User: How does an antibody grip a site made largely of nonpolar side chains and exposed, glycine-rich backbone, with charges scattered among them? The target is ubiquitin-related modifier 1 from Aspergillus oryzae.

Target sequence: MTTDTEINPESARPEAHGSLSVTVEFTGGLEMLFSNERKHSVTLPARLSDGGRPSISFLLEYLVKNVMKDERKELFMLEDNVRPGILVLINDADWELEGEEKYELQPADNIVFVSTLHGG

Starting Fv: VH: EVQLVQSGAEVKKPGSSVKVSCKASGGTDDDYIISWVRQAPGQGLEWMGVIIPIVDKANYAQKFQGRVTITADESTSTAYMELSSLRSEDTAVYYCARSESIFYPGYSWGQGTLVTVSS VL: NFMLTQPHSVSESPGKTVTISCTRSSGSYRLILIQWYQQRPGSAPTTVIYEDSKRPSGVPDRFSGSIDSSSNSASLTISGLKTEDEADYYCQSIDFRSGRVVFGGGTKLTVL

Predicted starting complex, target first:
């Protein structure tokens, strides 16, 4: 039973609903796995079932499950992350500067995956 | 179709360095890679390394690590391979190869550059 | 690290069909993304097959590539052999785990 004496329906803040759109680009040959298209508009839920926001980790899982048209997952993913040798750019910045797979996506983000060779 | 033209043949002394150029014409300037491959007389093809110019990232075969440097100048559409501390076994024809995908790192090939290392 | 093994030489008569094999040394991972290069004497290599079975523009359809995953091998098949097909042929793949481009040792094709 609440003891709050104020009737103040919150919320200057509306409930978060709807979707989040980002652009994903595949380069260095990765486009072969995604219908031979470099640029993809990707729409994600703005909120996950646990109330959190979608991260790069969520995007990776979504891309493999819903966008990839090639069976050779190992050319893109290894152990729930991009394979070694794939560079990830978030709005032209190396994802190392932005929190890597834990970066929370923002509307109109541009995410670029570049296939290189591991060992650099 | 991309055409690759390499610099001319060179004769070098042991211990010196050589820098071979590879100029592209007729291709796009985006999303390409340049591989360097050499072939000693009577021998097979040997991969030396690769560069991905858009991200300025190069990878080298372990055998050449520390002796090879691969660079690209996007303003001139030219890639370079420099091999230092030359020895007689570095005598070979050096090829550049270009493609749009790391999944097939050689698609168009240059004419080759003979480098002869002798005293 | 893996190696690609090719027969040292093969020969066949004009008009016939030849198959050149390329076998990955031991390992549990499937062979994928095979390229084939043709090198005529005194010339630079040229690509005849990329991405396992694709032909560059200008390569005739009598050149074909295939993968046999059960034997961890690839094949270049040249039908209707012509004397100008006499060349060295190299297969090539990529070891994405170690970041290496791997060439086979080459096969000398003689057309008699």
């Amino acid at each position: 039973m609440t003891t709050d004496t104020e009737i103040n329906p919150e919320s200057a803040r509306p409930e978060a609903h709807g979707s989040l759109s980002v652009t994903v680009e595949f380069t260095g040959g990765l486009e072969m796995l995604f219908s031979n298209e470099r640029k993809h508009s990707v729409t994600l839920p703005a909120r996950l079932s646990d109330g959190g926001r979608p991260s790069i980790s969520f995007l990776l899982e979504y891309l493999v499950k819903n966008v990839m048209k090639d069976e050779r997952k190992e050319l893109f993913m290894l152990e729930d992350n991009v394979r070694p040798g794939i560079l990830v750019l978030i709005n032209d910045a190396d994802w190392e500067l932005e929190g890597e797979e834990k970066y929370e996506l923002q509307p109109a983000d541009n995410i670029v995956f570049v296939s290189t060779l591991h060992g650099g | 179709e991309v055409q690759l033209v390499q610099s001319g043949a060179e004769v070098k002394k042991p211990g010196s360095s050589v820098k071979v150029s590879c100029k592209a014409s007729g291709g796009t300037d985006d999303d390409y890679i340049i591989s360097w491959v050499r072939q000693a007389p009577g021998q097979g093809l040997e991969w030396m390394g690769v560069i991905i110019p858009i991200v300025d990232k190069a990878n080298y075969a372990q055998k050449f690590q520390g002796r090879v440097t691969i660079t690209a100048d996007e303003s001139t559409s030219t890639a370079y391979m420099e091999l230092s501390s030359l020895r007689s076994e570095d005598t070979a024809v050096y090829y550049c190869a270009r493609s749009e995908s790391i999944f097939y790192p050689g698609y168009s090939w240059g004419q080759g550059t003979l480098v002869t290392v002798s005293s | 690290n893996f190696m690609l093994t090719q027969p040292h030489s093969v020969s066949e008569s004009p008009g016939k069909t030849v198959t050149i094999s390329c076998t990955r040394s031991s390992g549990s991972y499937r062979l994928i993304l095979i390229q084939w290069y043709q090198q005529r004497p005194g010339s630079a290599p040229t690509t005849v097959i990329y991405e396992d079975s694709k032909r560059p523009s200008g390569v005739p359809d009598r050149f074909s590539g295939s993968i046999d995953s059960s034997s961890n091998s690839a094949s270049l098949t040249i039908s209707g052999l012509k004397t100008e097909d006499e060349a060295d042929y190299y297969c090539q793949s990529i070891d994405f785990r170690s970041g290496r481009v791997v060439f086979g040792g080459g096969t000398k094709l003689t057309v008699l």

Model: It has to cover the greasy surface while offering partners to any polar groups it takes out of water. Here that means a helical patch around target M32 and L75, a loop at G28 and G29, a strand bearing L87, and the tail from T116 to G120. Binder residues are marked VH or VL, and numbering runs sequentially along each chain. All structures and outcomes here are model predictions, untested by experiment.

User: With the starting design as the reference, what does VH K57W do in CDR-H2?

Model: Predicted affinity is lower. The lysine lies against target L87, whereas tryptophan moves to T116 and L117, and VH N59 loses its own contact with target L117. The bulky ring may crowd a neighbour while leaving the strand less covered.

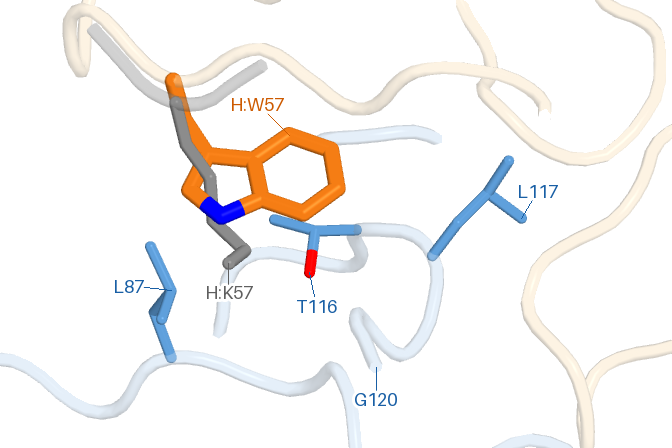
VH K57W, with the old side chain gray, the new one orange, and target L87, T116, L117 and G120 blue. The close-ups each come from a single predicted structure, whose polar contacts are dashed; only those that persist from model to model count as bonds in the text.

User: What about VH K57R/VL F96Y?

Model: This step is probably a predicted loss. Arginine keeps the contact with target L87. The tyrosine, in CDR-L3, still meets target L75 and R83 but gives up L117, and VH I102 leaves target T116. A looser hold on the tail may be responsible, though neither replacement can be singled out.

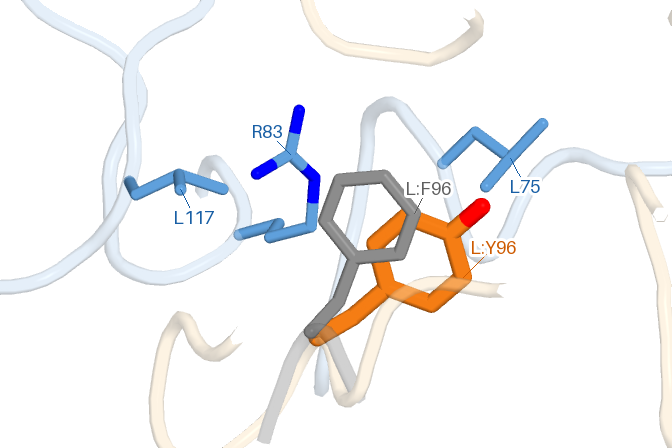
VL F96Y beside target L75, R83 and L117.

User: And VH I52S, in CDR-H2?

Model: The predicted loss is large. Isoleucine rests on target T116, and with serine the complex has no reliable arrangement. A small hydroxyl side chain presumably cannot supply the nonpolar cover needed there.

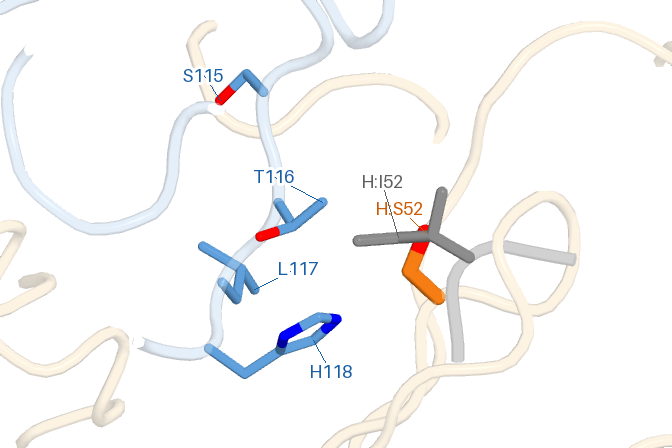
VH I52S with target S115, T116, L117 and H118.

User: How does VL L33Y fare in CDR-L1?

Model: Predicted affinity is much lower. Leucine fits against target M32 and L75, a natural match for an aliphatic side chain. The tyrosine variant cannot be placed with confidence, perhaps because its longer, rigid ring does not fit this patch.

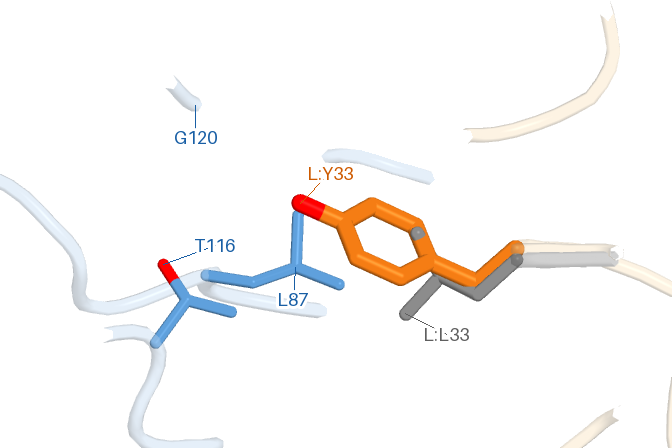
VL L33Y, with the old binder overlaid on the new pose and target L87, T116 and G120 drawn.

User: In CDR-H3, what comes of VH S101N/I102V?

Model: It brings a predicted loss. Asparagine settles against target G28 and G29, which serine only grazes. Valine retains isoleucine's backbone hydrogen bond to target G28 and its packing along S115 to L117. VH N59 gains a hydrogen bond to target G119, while VL F96 lets go of target L117. These mixed changes do not explain the result.

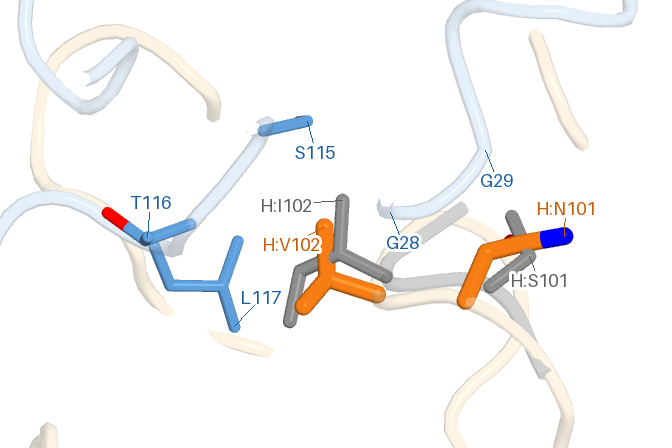
VH S101N/I102V with target G28, G29 and S115 to L117.

User: And VH I102V/Y107G, in the same loop?

Model: Predicted affinity is about the same. Valine again preserves isoleucine's contacts, and neither residue at VH 107 steadily touches the target. This hints that VH S101N is the costly part of the previous step, although no variant isolates it. The starting design remains the reference.

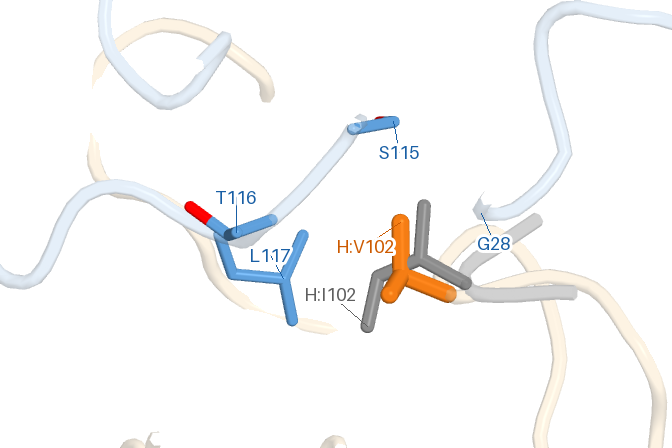
VH I102V with target G28, S115, T116 and L117.

User: What does VL R97Y do in CDR-L3?

Model: There is no clear predicted change. Arginine only brushes target L78, and tyrosine is similarly distant from E74 and H118. The side chain appears peripheral, and some lost packing elsewhere carries no evident cost.

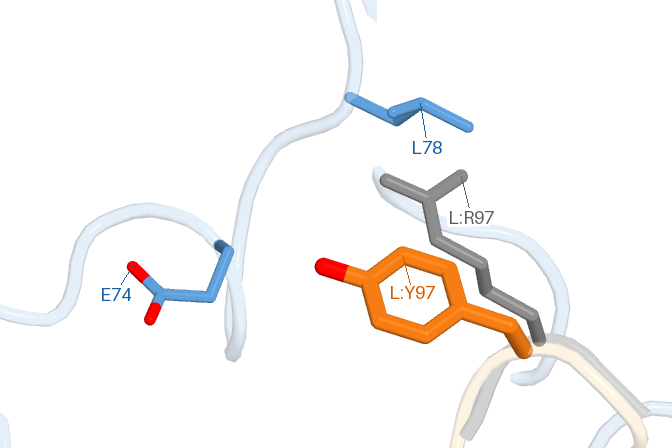
VL R97Y near target E74 and L78.

User: And next door, VL F96S?

Model: That gives a large predicted loss. Phenylalanine spans target L75, R83 and L117, linking the helical patch to the tail. With serine no dependable binding mode emerges, suggesting that the broad ring is an important anchor.

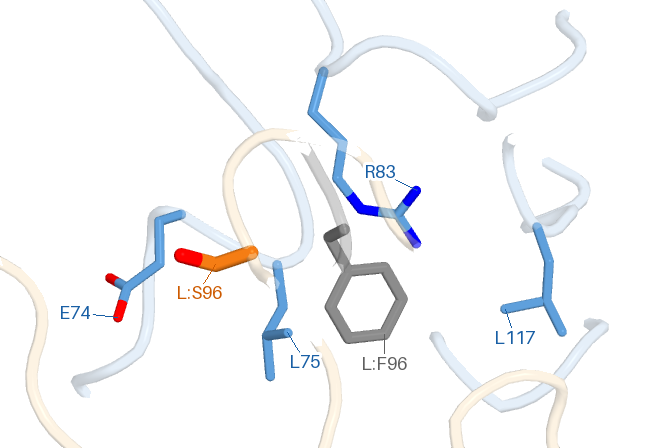
VL F96S with target E74, L75, R83 and L117.

User: What happens with VH E100V, in CDR-H3?

Model: Predicted affinity is essentially unchanged. Both side chains merely skim target G28 and G29, so the charge seems to matter little.

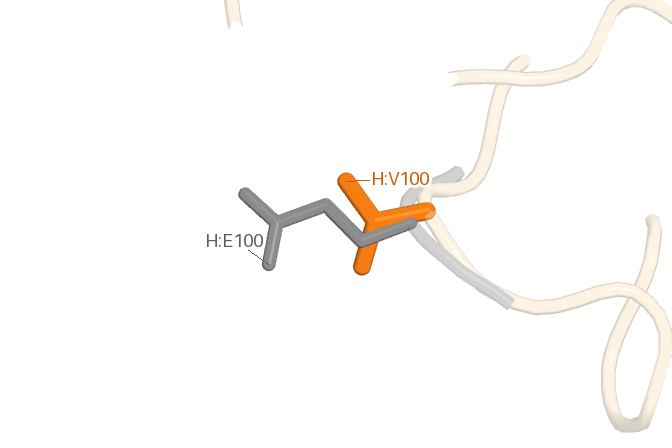
VH E100V, with no target residue close enough to be drawn.

User: How about VL I94Y, in CDR-L3?

Model: Predicted affinity is far lower. Isoleucine makes only glancing contact with target L117, yet tyrosine leaves the docking uncertain. The ring may crowd the tail or disturb its own loop. A light contact need not mean there is room to spare.

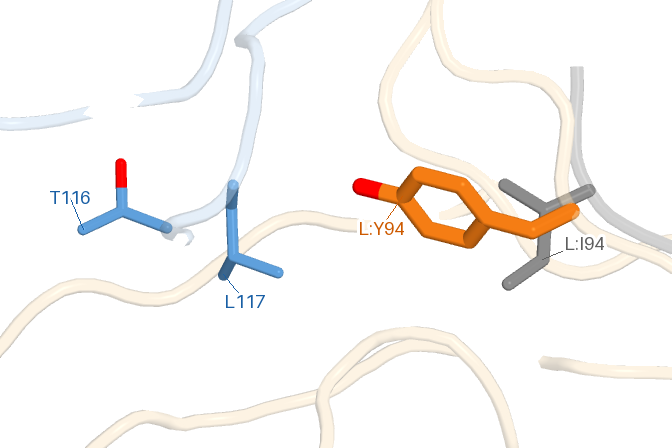
VL I94Y near target T116 and L117.

User: What does VH I102N/VL I32Y give?

Model: Predicted affinity stays about level, although the binder shifts. Asparagine keeps the backbone bond to target G28 and adds a hydrogen bond to the S115 backbone, but leaves L117. In CDR-L1, tyrosine retains target R72 and L75 and hydrogen-bonds to E74. Lost packing, including VH F103 on target L75, may offset the new bonds, which must also repay the cost of shedding water.

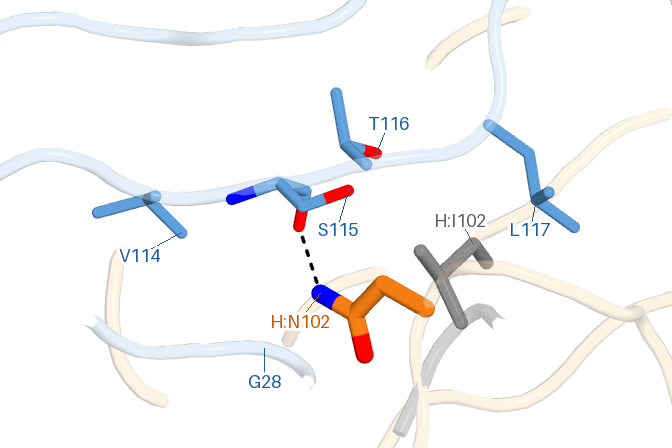
VH I102N with target G28 and V114 to L117.

User: And VH K57T?

Model: The result is a slight predicted loss. Threonine hardly reaches target L87, where lysine's long chain rests. As with tryptophan, leaving that leucine may be the cost, despite new hydrogen bonds from the CDR-L3 backbone to target H118.

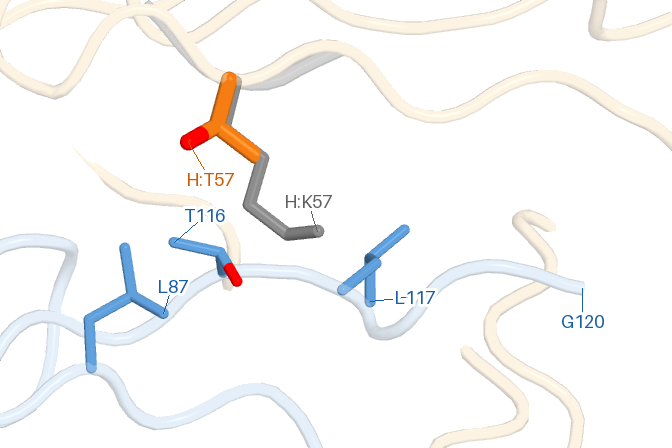
VH K57T with target L87, T116, L117 and G120.

User: What about VH I52V?

Model: Predicted affinity is slightly higher, and this becomes the reference. Valine sits on target T116 just as isoleucine does, so the contacts do not explain the gain. Taken with the serine result, it suggests a preference for a compact but still nonpolar side chain.

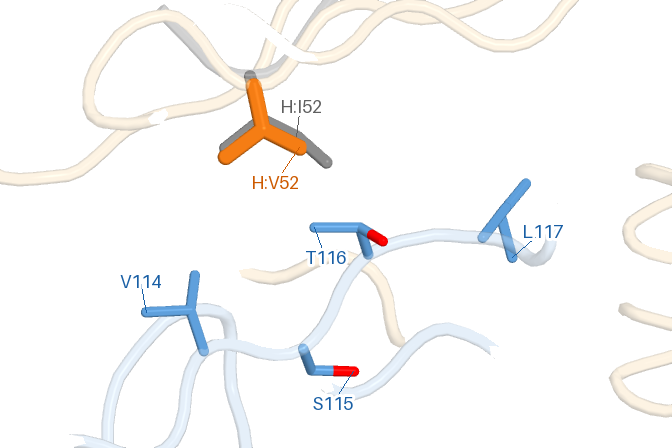
VH I52V with target V114 to L117.

User: On that reference, what does VH V55F do in CDR-H2?

Model: It makes little difference to predicted affinity and is not kept. Valine here touches target L87 and V114, while phenylalanine touches L89 and V114, apparently an even hydrophobic trade.

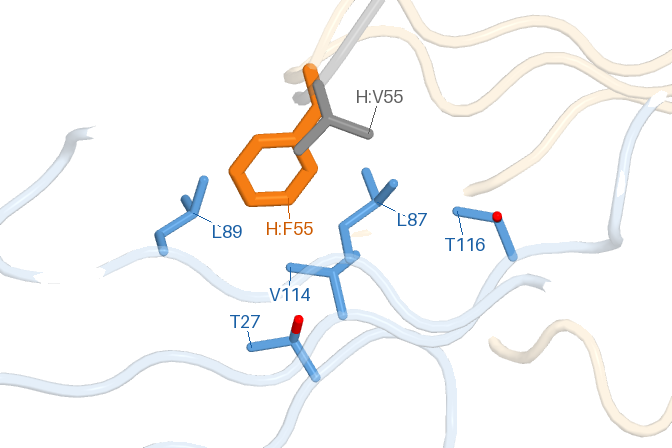
VH V55F with target T27, L87, L89, V114 and T116.

User: And VH V55T?

Model: A large predicted loss follows, with no trustworthy placement of the binder. Threonine has nearly valine's shape but swaps a methyl for a hydroxyl. Since phenylalanine is tolerated, polarity beside target L87 and V114 is a likelier problem than size.

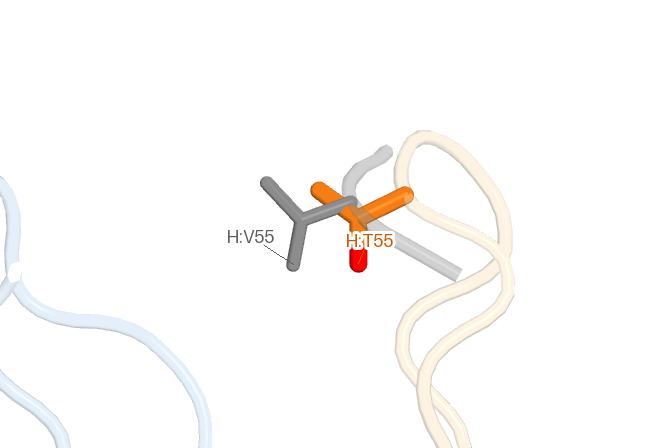
VH V55T, with the old binder overlaid on the new pose and no target residue near enough to be drawn.

User: What does VL F96Y do alone?

Model: Predicted affinity holds roughly steady, and the reference keeps phenylalanine. Tyrosine retains target L75 and R83 and releases L117, which VL I94 now contacts. Compared with serine, this suggests that the aromatic ring is what counts.

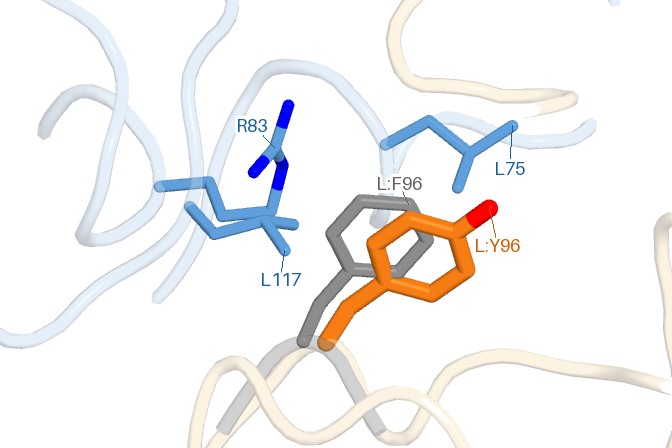
VL F96Y with target L75, R83 and L117.

User: How does VH I102A fare?

Model: It yields a predicted gain and joins VH I52V in the reference. Alanine keeps the backbone bond to target G28 and the packing on S115 and T116, but no longer reaches L117. That target leucine now meets VH P105, and its backbone hydrogen-bonds to VH N59. A smaller side chain may let the tail settle better. Valine and asparagine, seen only alongside other replacements, free less space.

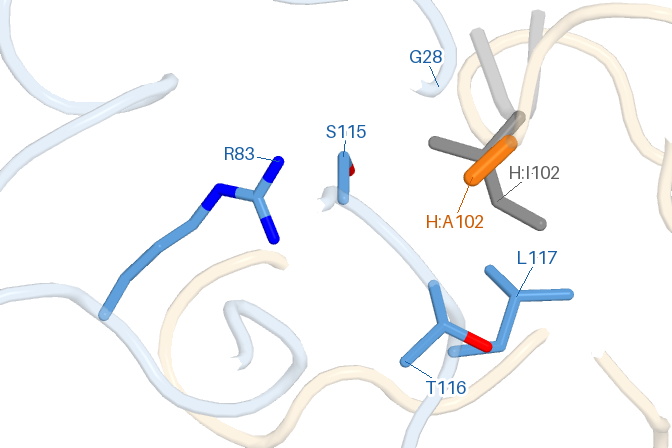
VH I102A with target G28, R83 and S115 to L117.

User: And VH K57R/VL V101L?

Model: Predicted affinity is higher, and both replacements are carried forward. In the reference, VH K57 no longer has a steady contact, whereas arginine lies on target L87 and forms a salt bridge with D94. In CDR-L3, leucine touches target L117 as valine does, while VH W47 and VL R100 pick up target G119. The salt bridge, absent from the earlier arginine variant, is a plausible contributor, but the gain belongs to the pair.

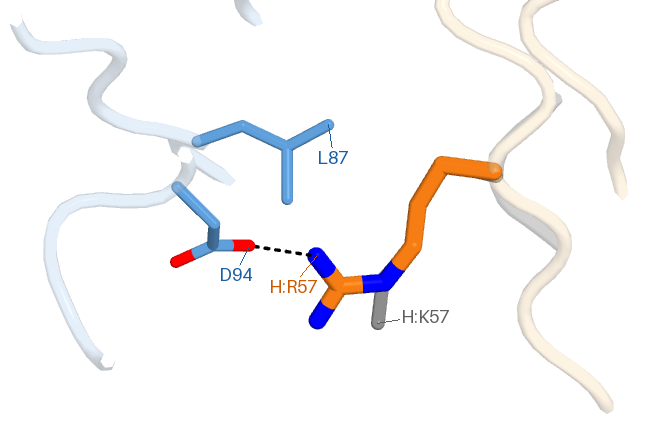
VH K57R with target L87 and D94.

User: Which design comes out best overall?

Model: The one carrying VH I52V/K57R/I102A and VL V101L, whose predicted affinity is much higher than the start's and whose interface is modelled with confidence.

Final Fv: VH: EVQLVQSGAEVKKPGSSVKVSCKASGGTDDDYIISWVRQAPGQGLEWMGVIVPIVDRANYAQKFQGRVTITADESTSTAYMELSSLRSEDTAVYYCARSESAFYPGYSWGQGTLVTVSS VL: NFMLTQPHSVSESPGKTVTISCTRSSGSYRLILIQWYQQRPGSAPTTVIYEDSKRPSGVPDRFSGSIDSSSNSASLTISGLKTEDEADYYCQSIDFRSGRLVFGGGTKLTVL

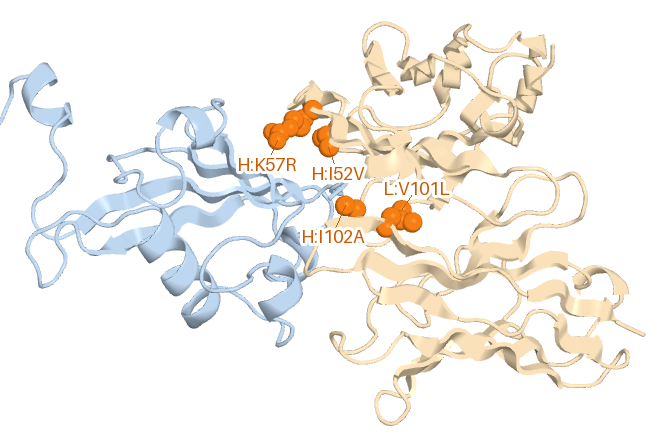
The whole final complex, with the target pale blue, the binder pale orange, and side chains that differ from the start as orange spheres.

User: So what does this target want from a binder?

Model: The predictions favor a nonpolar cradle for target L117, built from VH W47, V50 and P105 and VL I94 and L101. Hydrogen bonds hold the exposed backbone, from VH N59 to target L117, VL G99 to target H118, and VH A102 to target G28. Beside target T116, compact side chains do best: valine at VH 52 and alanine at VH 102.

Around target M32 and L75, they favor leucine at VL 33 and an aromatic ring at VL 96, with VH F103 and VL I32 completing the cover. Salt bridges join VH D31 to target R38 and VH R57 to target D94, though arginine's benefit appears only in combination.

They disfavor small polar residues at VH 52, VH 55 and VL 96, tyrosine's bulk at VL 33 and VL 94, and tryptophan or threonine at VH 57.